Designing a minibinder for a COQ10 START domain protein

The binder covers a largely hydrophobic surface, where a target helix displays leucine and aromatic side chains beside loops bearing serine and arginine. The target is a coenzyme Q-binding protein COQ10 START domain-containing protein from Actinomycetes.

Target sequence: MTHVPALASTDAQEYRTMHTYDVTVTTGASPETVWKLLVDASSWPLWSKVDSLDTARSAGLDPGGDDAVGAVRAFRTGRTVTGERLTEKVEGRVLAYEDAFNSSMRNYRARIELTPAAGGSGTAIHWYGEYETSRLLGWFMPRYLQKFMRGMAEGLARYAEEHSV

Starting binder, 70 residues: MKKRKKDDRDDLFDDDDFLEDMLMYLAFVLRKARAARANGEDSLLDEAEFRFAEDLEDHLERELRRRRRR

In silico complex, binder last:
């Protein structure tokens, strides 16, 4: 039923491609409420698609839930654990990170930007990133990750709104 | 509350056709990789990528079963 491009290639080692995801969602929650969730690694399982925070593989987390640049946040989803190192933090506005360890992507960098929504009381969440995949995952990952990251952003938006009322 | 939040989380995939296509692709890739490994050939996935694909196939199969029960 599905068609799959020619996966058997005599030049199998040549394909490395860069891909992106880019999502924007809005919430009625304030930027401050959204921000507090983003900088608190222990909150991520509550609103996102990840199952849990893996503290043994994390490093430098803030006990008060206000993680700093350099912290590595490791998250488990099913049997997969990925680690993300915070690289930029602009209070209330920007959180950026890169892969510390990731089994499916190389050179992963991501950025989350918060701005006041039109009308002034809510938040626009812009979550975007870039990454490279291996040859066989290059068709799959852009389609899968775009939808996955939309789910992440929508979960954040919904949870923040529900817990600001 | 946490249990309700996880149960009410938007699924990654709103369209059963999309989920089925992703799953069929993963199954095809894994079948090729397993055959190559059994023959001592380059599977074109390193160990971490192979495990990721297996874990994701399992996850997507569970998600498809959930949707069919709704």
């Amino acid at each position: 039923m599905t068609h799959v491009p020619a996966l058997a290639s005599t030049d199998a080692q040549e394909y490395r491609t860069m891909h992106t995801y880019d999502v924007t969602v809005t919430t009625g929650a304030s930027p401050e409420t959204v921000w507090k969730l983003l900088v608190d690694a222990s909150s991520w399982p509550l609103w996102s698609k990840v199952d849990s925070l893996d503290t043994a593989r994390s490093a430098g987390l803030d006990p008060g839930g206000d993680d700093a640049v350099g912290a590595v946040r490791a998250f488990r989803t099913g049997r997969t654990v990925t680690g993300e190192r915070l690289t930029e933090k602009v209070e209330g506005r920007v959180l950026a990170y890169e892969d510390a360890f990731n089994s499916s992507m190389r050179n992963y960098r991501a950025r989350i930007e918060l701005t006041p929504a039109a009308g002034g009381s809510g938040t626009a969440i812009h979550w975007y990133g870039e990454y490279e995949t291996s040859r066989l995952l290059g068709w799959f990952m852009p389609r899968y990750l775009q939808k996955f990251m939309r789910g992440m952003a929508e979960g954040l938006a919904r949870y923040a709104e529900e817990h600001s009322v | 509350m946490k249990k309700r939040k996880k149960d009410d989380r938007d699924d990654l995939f709103d369209d059963d056709d999309f989920l089925e296509d992703m799953l069929m692709y993963l199954a095809f890739v894994l079948r090729k990789a397993r055959a190559a490994r059994a023959n001592g050939e380059d599977s074109l996935l390193d160990e971490a990528e192979f495990r990721f694909a297996e874990d994701l196939e399992d996850h997507l199969e569970r998600e498809l079963r959930r949707r069919r029960r709704r």

The binder's second and third helices make most of the starting contacts. All structures here are computed, so every effect on binding is a prediction and not a measurement. Each trial applies two swaps to the baseline, the best design so far, and the outcome belongs to the pair.

1. What happens with K6H and F13L? Binder K6, in helix 1, has no steady target contact, and loop residue F13 only grazes target K147. The variant ranks about level with the baseline, which stays. The binder shifts and its F52 gains target T80, but neither new side chain finds a lasting partner, suggesting that little is at stake at these positions in this pose.

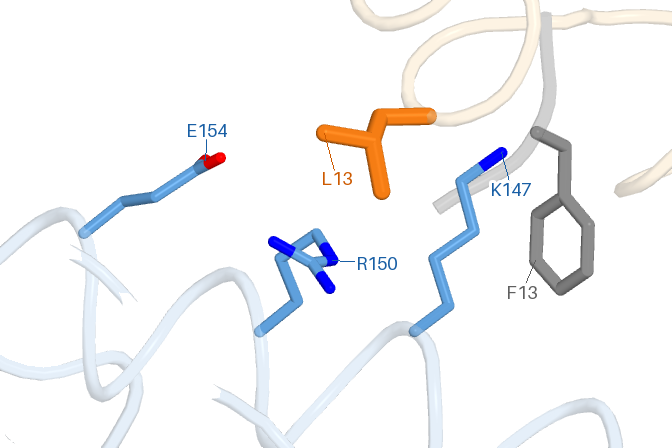
F13L near target K147, R150 and E154, with the old binder overlaid on the new pose (old side chain gray, new orange, target blue). Only one of the repeated predictions is pictured each time, with dashes for its possible hydrogen bonds; the text counts only contacts that most of the models share.

2. How do A48E and D58E fare in helix 3? Binder A48 rests on target S103, while D58 has no steady partner. Predicted affinity is higher, and this becomes the baseline. E48 keeps the serine contact, E58 forms a salt bridge with target R79, and binder L60 gains target Y144, though binder L44 leaves target L136. Glutamate's extra methylene plausibly brings the charge within reach of the arginine.

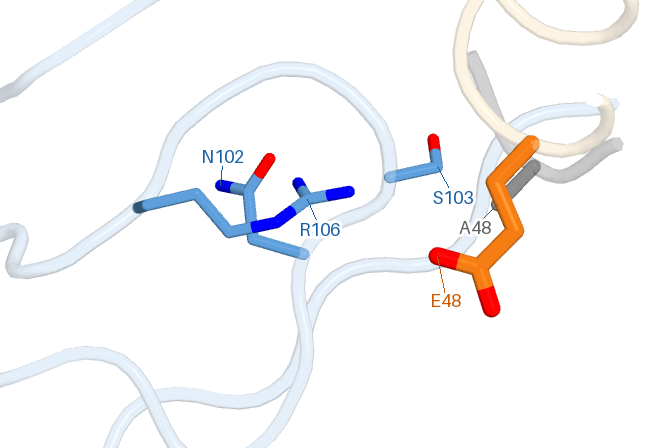
A48E with target N102, S103 and R106.

3. What follows from R9Y and E49L? Binder R9, in helix 1, brushes target S48 and K49, and E49, in helix 3, lies against target L137. The pair scores below the baseline and is dropped. Y9 meets target E154 and L49 adds target S104, but the pose shifts, separating binder V29 and F52 from target L136 and M141, respectively. Those hydrophobic losses may outweigh the gains.

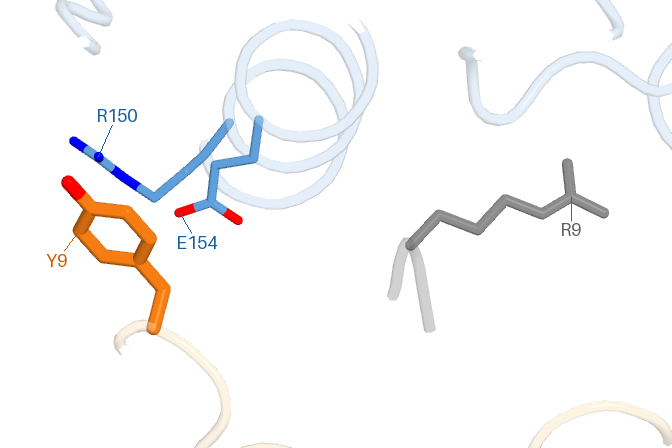
R9Y with target R150 and E154, the old binder overlaid on the new pose.

4. What do E58K and L60T do? In helix 3, binder E58 pairs with target R79 and L60 packs against target Y144. The design ranks far lower and is set aside. In a shifted pose, K58 puts positive charge near the arginine and T60 has no steady contact. Repulsion and lost packing probably both matter, despite a new salt bridge from binder D15 to target K147.

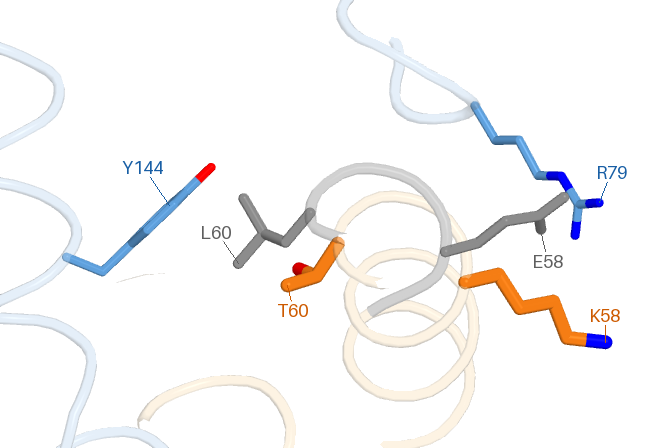
E58K and L60T with target R79 and Y144.

5. How does helix 3 respond to L56A and L60P? Both binder leucines touch target Y144, and L56 also meets target F140. Predicted affinity is far lower, so the baseline stands. No reliable pose emerges. Alanine offers the rings much less surface and proline tends to break helices, so either could be responsible.

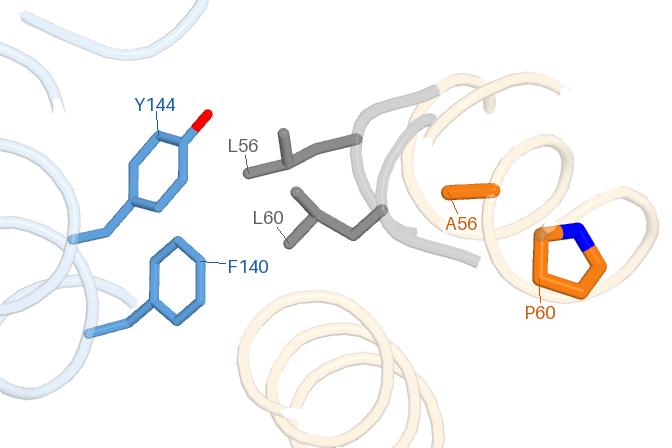
L56A and L60P overlaid on the earlier pose, with target F140 and Y144.

6. What comes of L26M and E49D? Binder L26, in helix 2, contacts target F140, and E49 contacts target L137. The variant scores far below the baseline and is discarded. M26 keeps its partner, while the pose shifts and D49 forms salt bridges with target R16 and R106. These apparently favorable contacts do not explain the result.

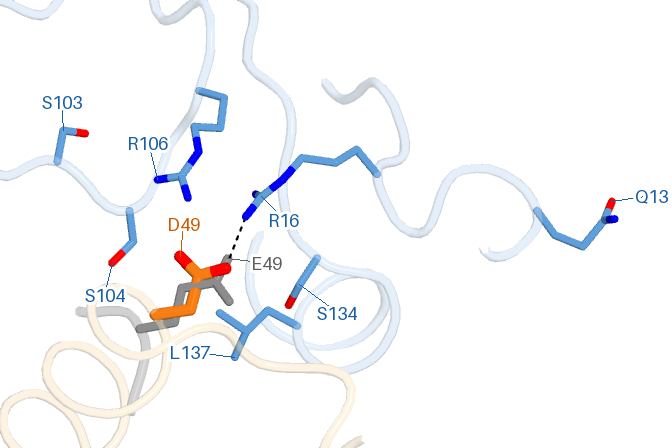
E49D with target residues including R16, R106 and L137.

7. Where do D11L and E49W leave the design? Binder D11, in helix 1, scarcely reaches target K49, while binder E49 sits on target L137. The design ranks lower, and neither swap is kept. L11 makes a backbone hydrogen bond to target K49, and W49 spreads over target S104, T133, S134 and L137. Fitting the bulky ring may cause the accompanying shift, in which binder L60 loses target Y144.

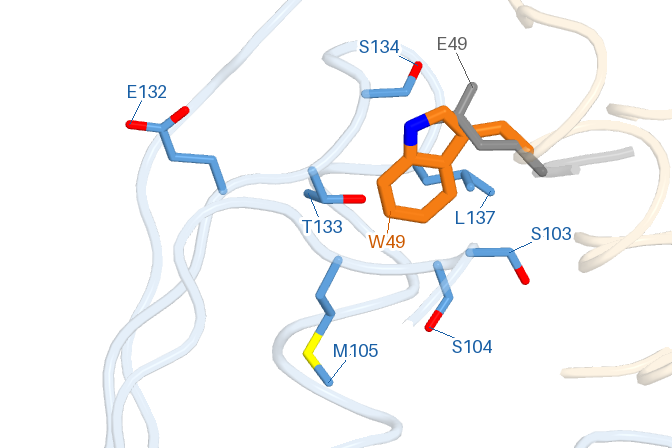
E49W with target residues including S104, T133, S134 and L137.

8. What is the effect of Y25V and L56F? Binder Y25, in helix 2, lies on target W139 and F140, and L56 on target F140 and Y144. The pair is predicted to stabilize the complex and enters the baseline. Both new residues keep those partners. Binder K32 and L44 gain target L136, binder F18 replaces F13 against target Y144, and binder M22 loses target W139. A smaller side chain on one helix and a larger one on the other may fit the aromatic patch more closely.

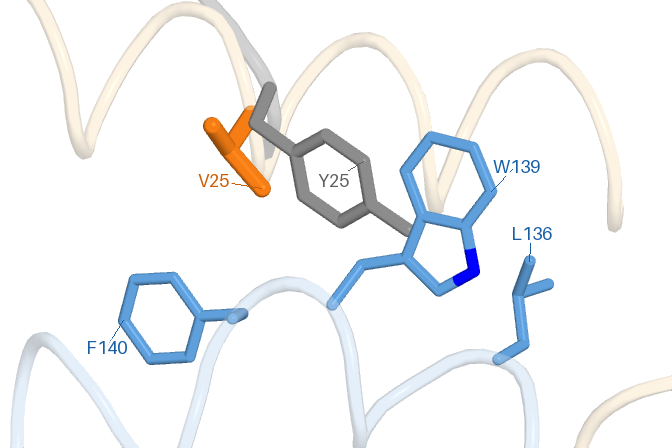
Y25V with target L136, W139 and F140.

9. How do the loop swaps F13M and L45R turn out? Binder F13 now touches target K49 and G151, and L45 covers target L136 and L137. The variant ranks far lower and is dropped. It cannot be placed with confidence. Putting a charge against two leucines is a plausible cost, though losing the phenyl ring may also contribute.

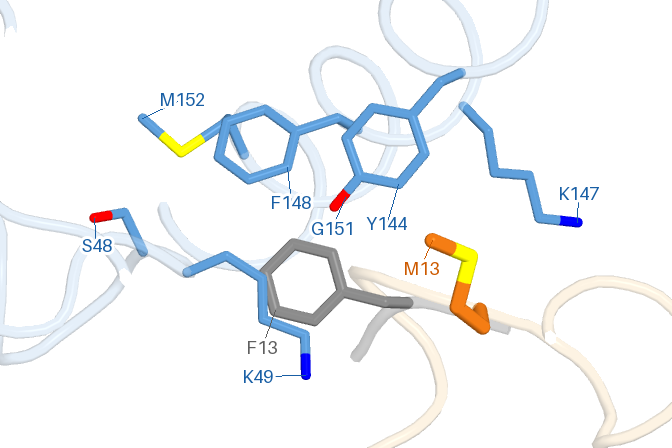
F13M overlaid on the earlier pose, with target residues including K49, F148 and G151.

10. What about F52Y and F56I in helix 3? Binder F52 nestles among target T80, S104, L137, F140 and M141, while F56 meets target F140 and Y144. The swaps are predicted to destabilize the complex greatly, and the baseline holds. The pose is uncertain, but a hydroxyl may be hard to bury in that crowded site, and branched isoleucine may cover the target rings poorly.

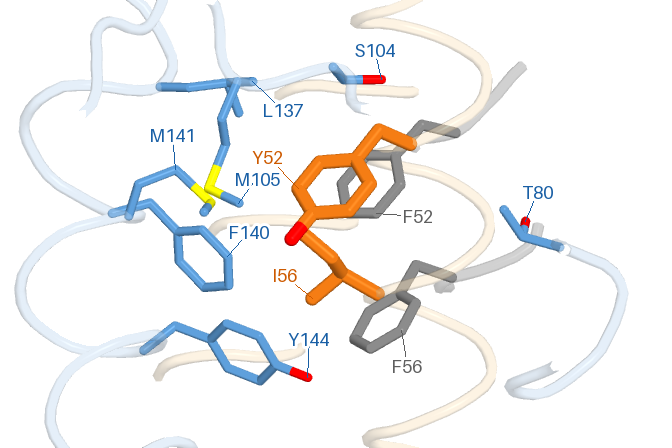
F52Y and F56I with target residues including L137, F140, M141 and Y144.

11. What happens when L45R comes with D46R? Binder L45 lies on target L136 and L137, and its loop neighbor D46 forms salt bridges with target R16 and R106. Predicted affinity is lower, so both swaps are left behind. R45 trades the leucines for a salt bridge with target E14, both new arginines approach target R106, and binder E49 loses its bridge to target R16. This basic patch probably disfavors added positive charge.

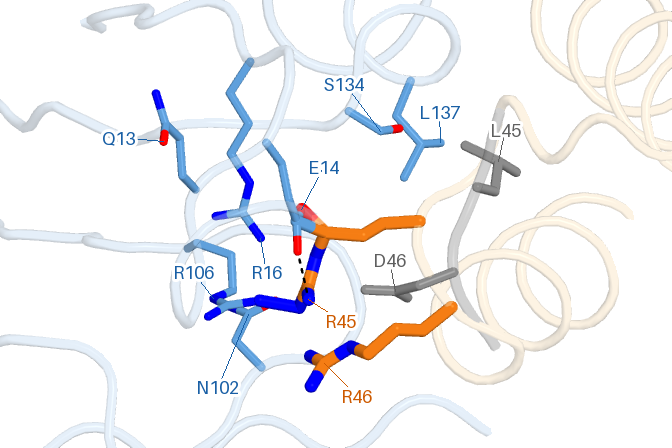
L45R and D46R with target residues including E14, R16, R106 and L137.

12. How do E49F and F52M compare with the baseline? Binder E49 pairs with target R16 and touches target L137, while F52 fills the site around target L137, F140 and M141. The design scores far below it and is not kept. There is no dependable pose to inspect. A ring at position 49 presumably cannot make up for removing both a salt bridge and the well-surrounded ring at 52.

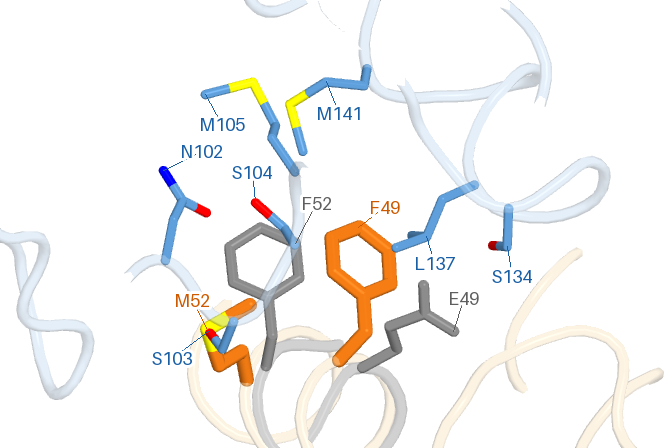
E49F and F52M overlaid on the earlier pose, with target residues including S104, L137 and M141.

13. What results from M22L and L45Q? Binder M22, in helix 2, contacts target F140, R143 and Y144, and L45 contacts target L136 and L137. Predicted affinity is much lower, leaving the baseline unchanged. The binder finds no convincing placement. Leucine may fit less well than flexible methionine, and polar glutamine may be a poor partner for the target's leucines.

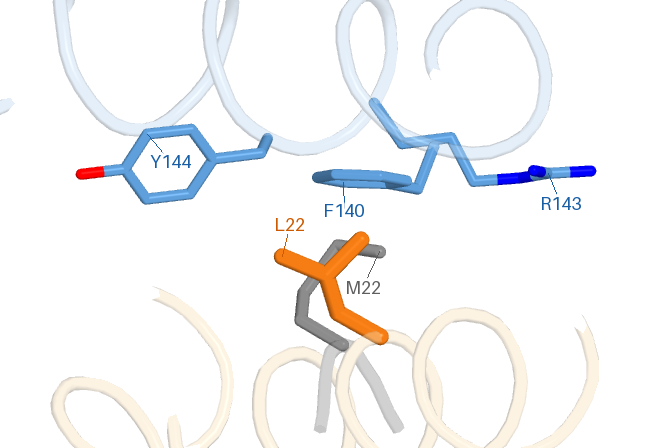
M22L with target F140, R143 and Y144.

14. What if methionine and phenylalanine trade places through M22F and F56M? Both binder residues touch target F140 and Y144, and M22 also reaches target R143. The variant ranks far lower and is discarded. Its pose is unresolved. Since the composition is unchanged, the shape at each position seems to matter more than overall hydrophobicity.

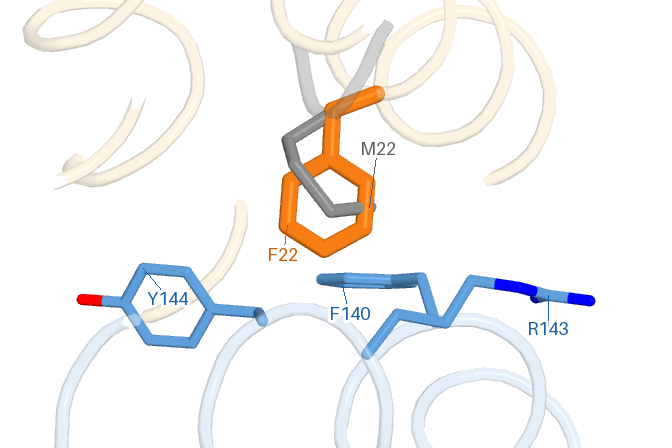
M22F with target F140, R143 and Y144.

15. How does the binder take F13N and M22W? Its F13 rests on target K49 and G151, and its M22 on target F140, R143 and Y144. The pair is predicted to destabilize the complex severely and is dropped. No trustworthy pose is available. Tryptophan may crowd a site suited to a slender chain, while asparagine gives up hydrophobic surface in the loop.

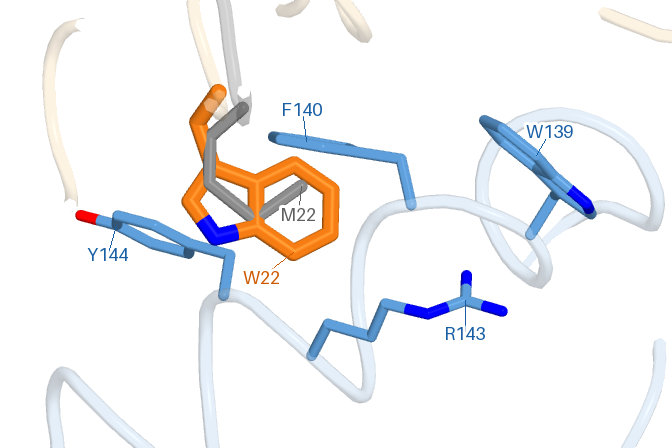
M22W with target W139, F140, R143 and Y144.

16. What do E49S and D55W bring to helix 3? Binder E49 bridges to target R16 and touches target L137, and D55 bridges to target R79. The design scores far below the baseline, which remains. The binder adopts a different pose, with S49 hydrogen bonding to target S134 and W55 against target F148. Losing two salt bridges may remove charges that help orient the helix.

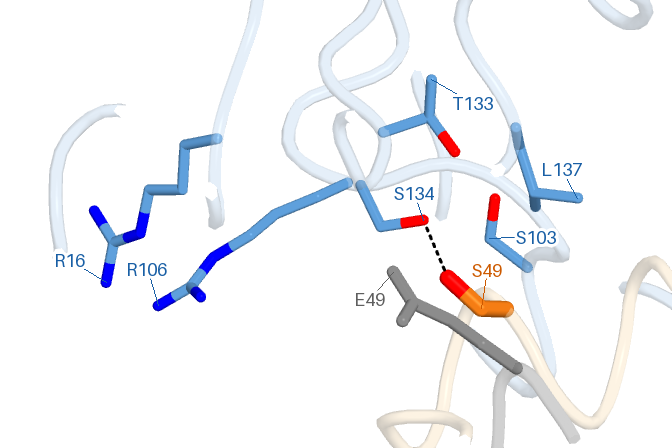
E49S with target residues including R16, S134 and L137.

17. How do D21E and K32I play out in helix 2? Binder D21 only skims target R143, and K32 leans on target L136. The variant ranks higher and becomes the baseline. E21 forms a salt bridge with that arginine, and I32 keeps the leucine contact. The longer acid probably reaches its partner more easily, while isoleucine may better match a nonpolar neighbor.

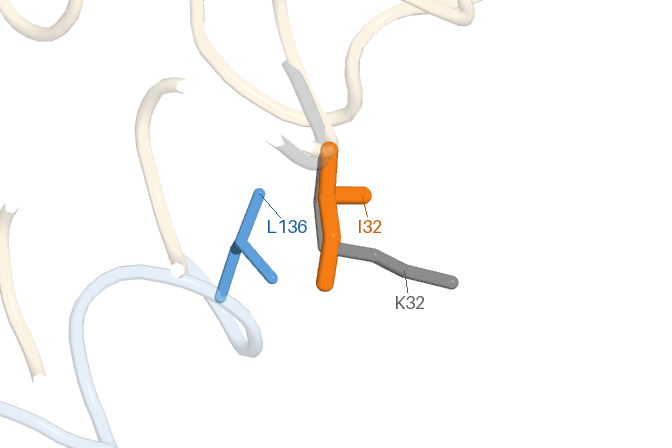
K32I with target L136.

The best design overall comes from trial 17. It carries D21E, Y25V, K32I, A48E, L56F and D58E, ranks far higher than the start, and has a confidently predicted interface.

Final binder sequence: MKKRKKDDRDDLFDDDDFLEEMLMVLAFVLRIARAARANGEDSLLDEEEFRFAEDFEEHLERELRRRRRR

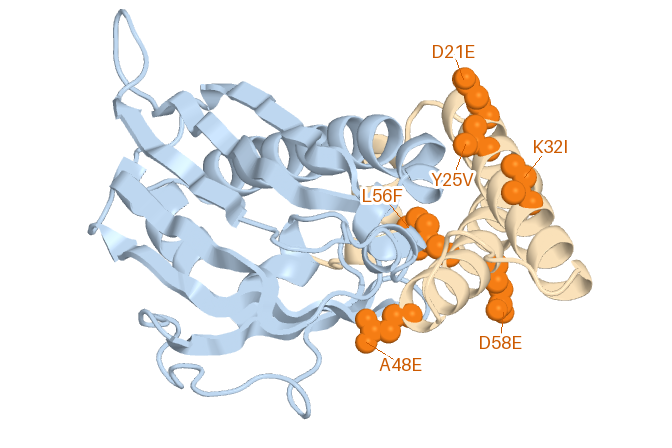
The final complex, with the target pale blue, the binder pale orange and side chains that differ from the start as orange spheres.

The predictions favor a closely fitted hydrophobic center over target L136, L137, W139, F140, M141 and Y144. On the binder, that means phenylalanine at 52 and 56, flexible methionine at 22, compact valine at 25, isoleucine at 32 and leucine at 45 and 60, supported by F18, L26 and V29. Binder F13 extends the final interface to target K49 and F148.

Around this center, the predictions favor acids facing the target's arginines. Binder E21 pairs with target R143, binder E58 with target R79, and binder D46, E48 and E49 with the patch formed by target R16 and R106. Glutamate makes salt bridges at binder positions 21 and 58 where aspartate does not, and every pair of swaps that replaces binder E49 ranks lower.

Although paired swaps leave individual effects uncertain, the predictions argue against positive charge near those arginines, polar replacements for the binder's interface leucines, proline in helix 3, and reshaping binder M22, F52 or F56. A new contact is worth judging alongside whatever the binder loses elsewhere when its pose moves.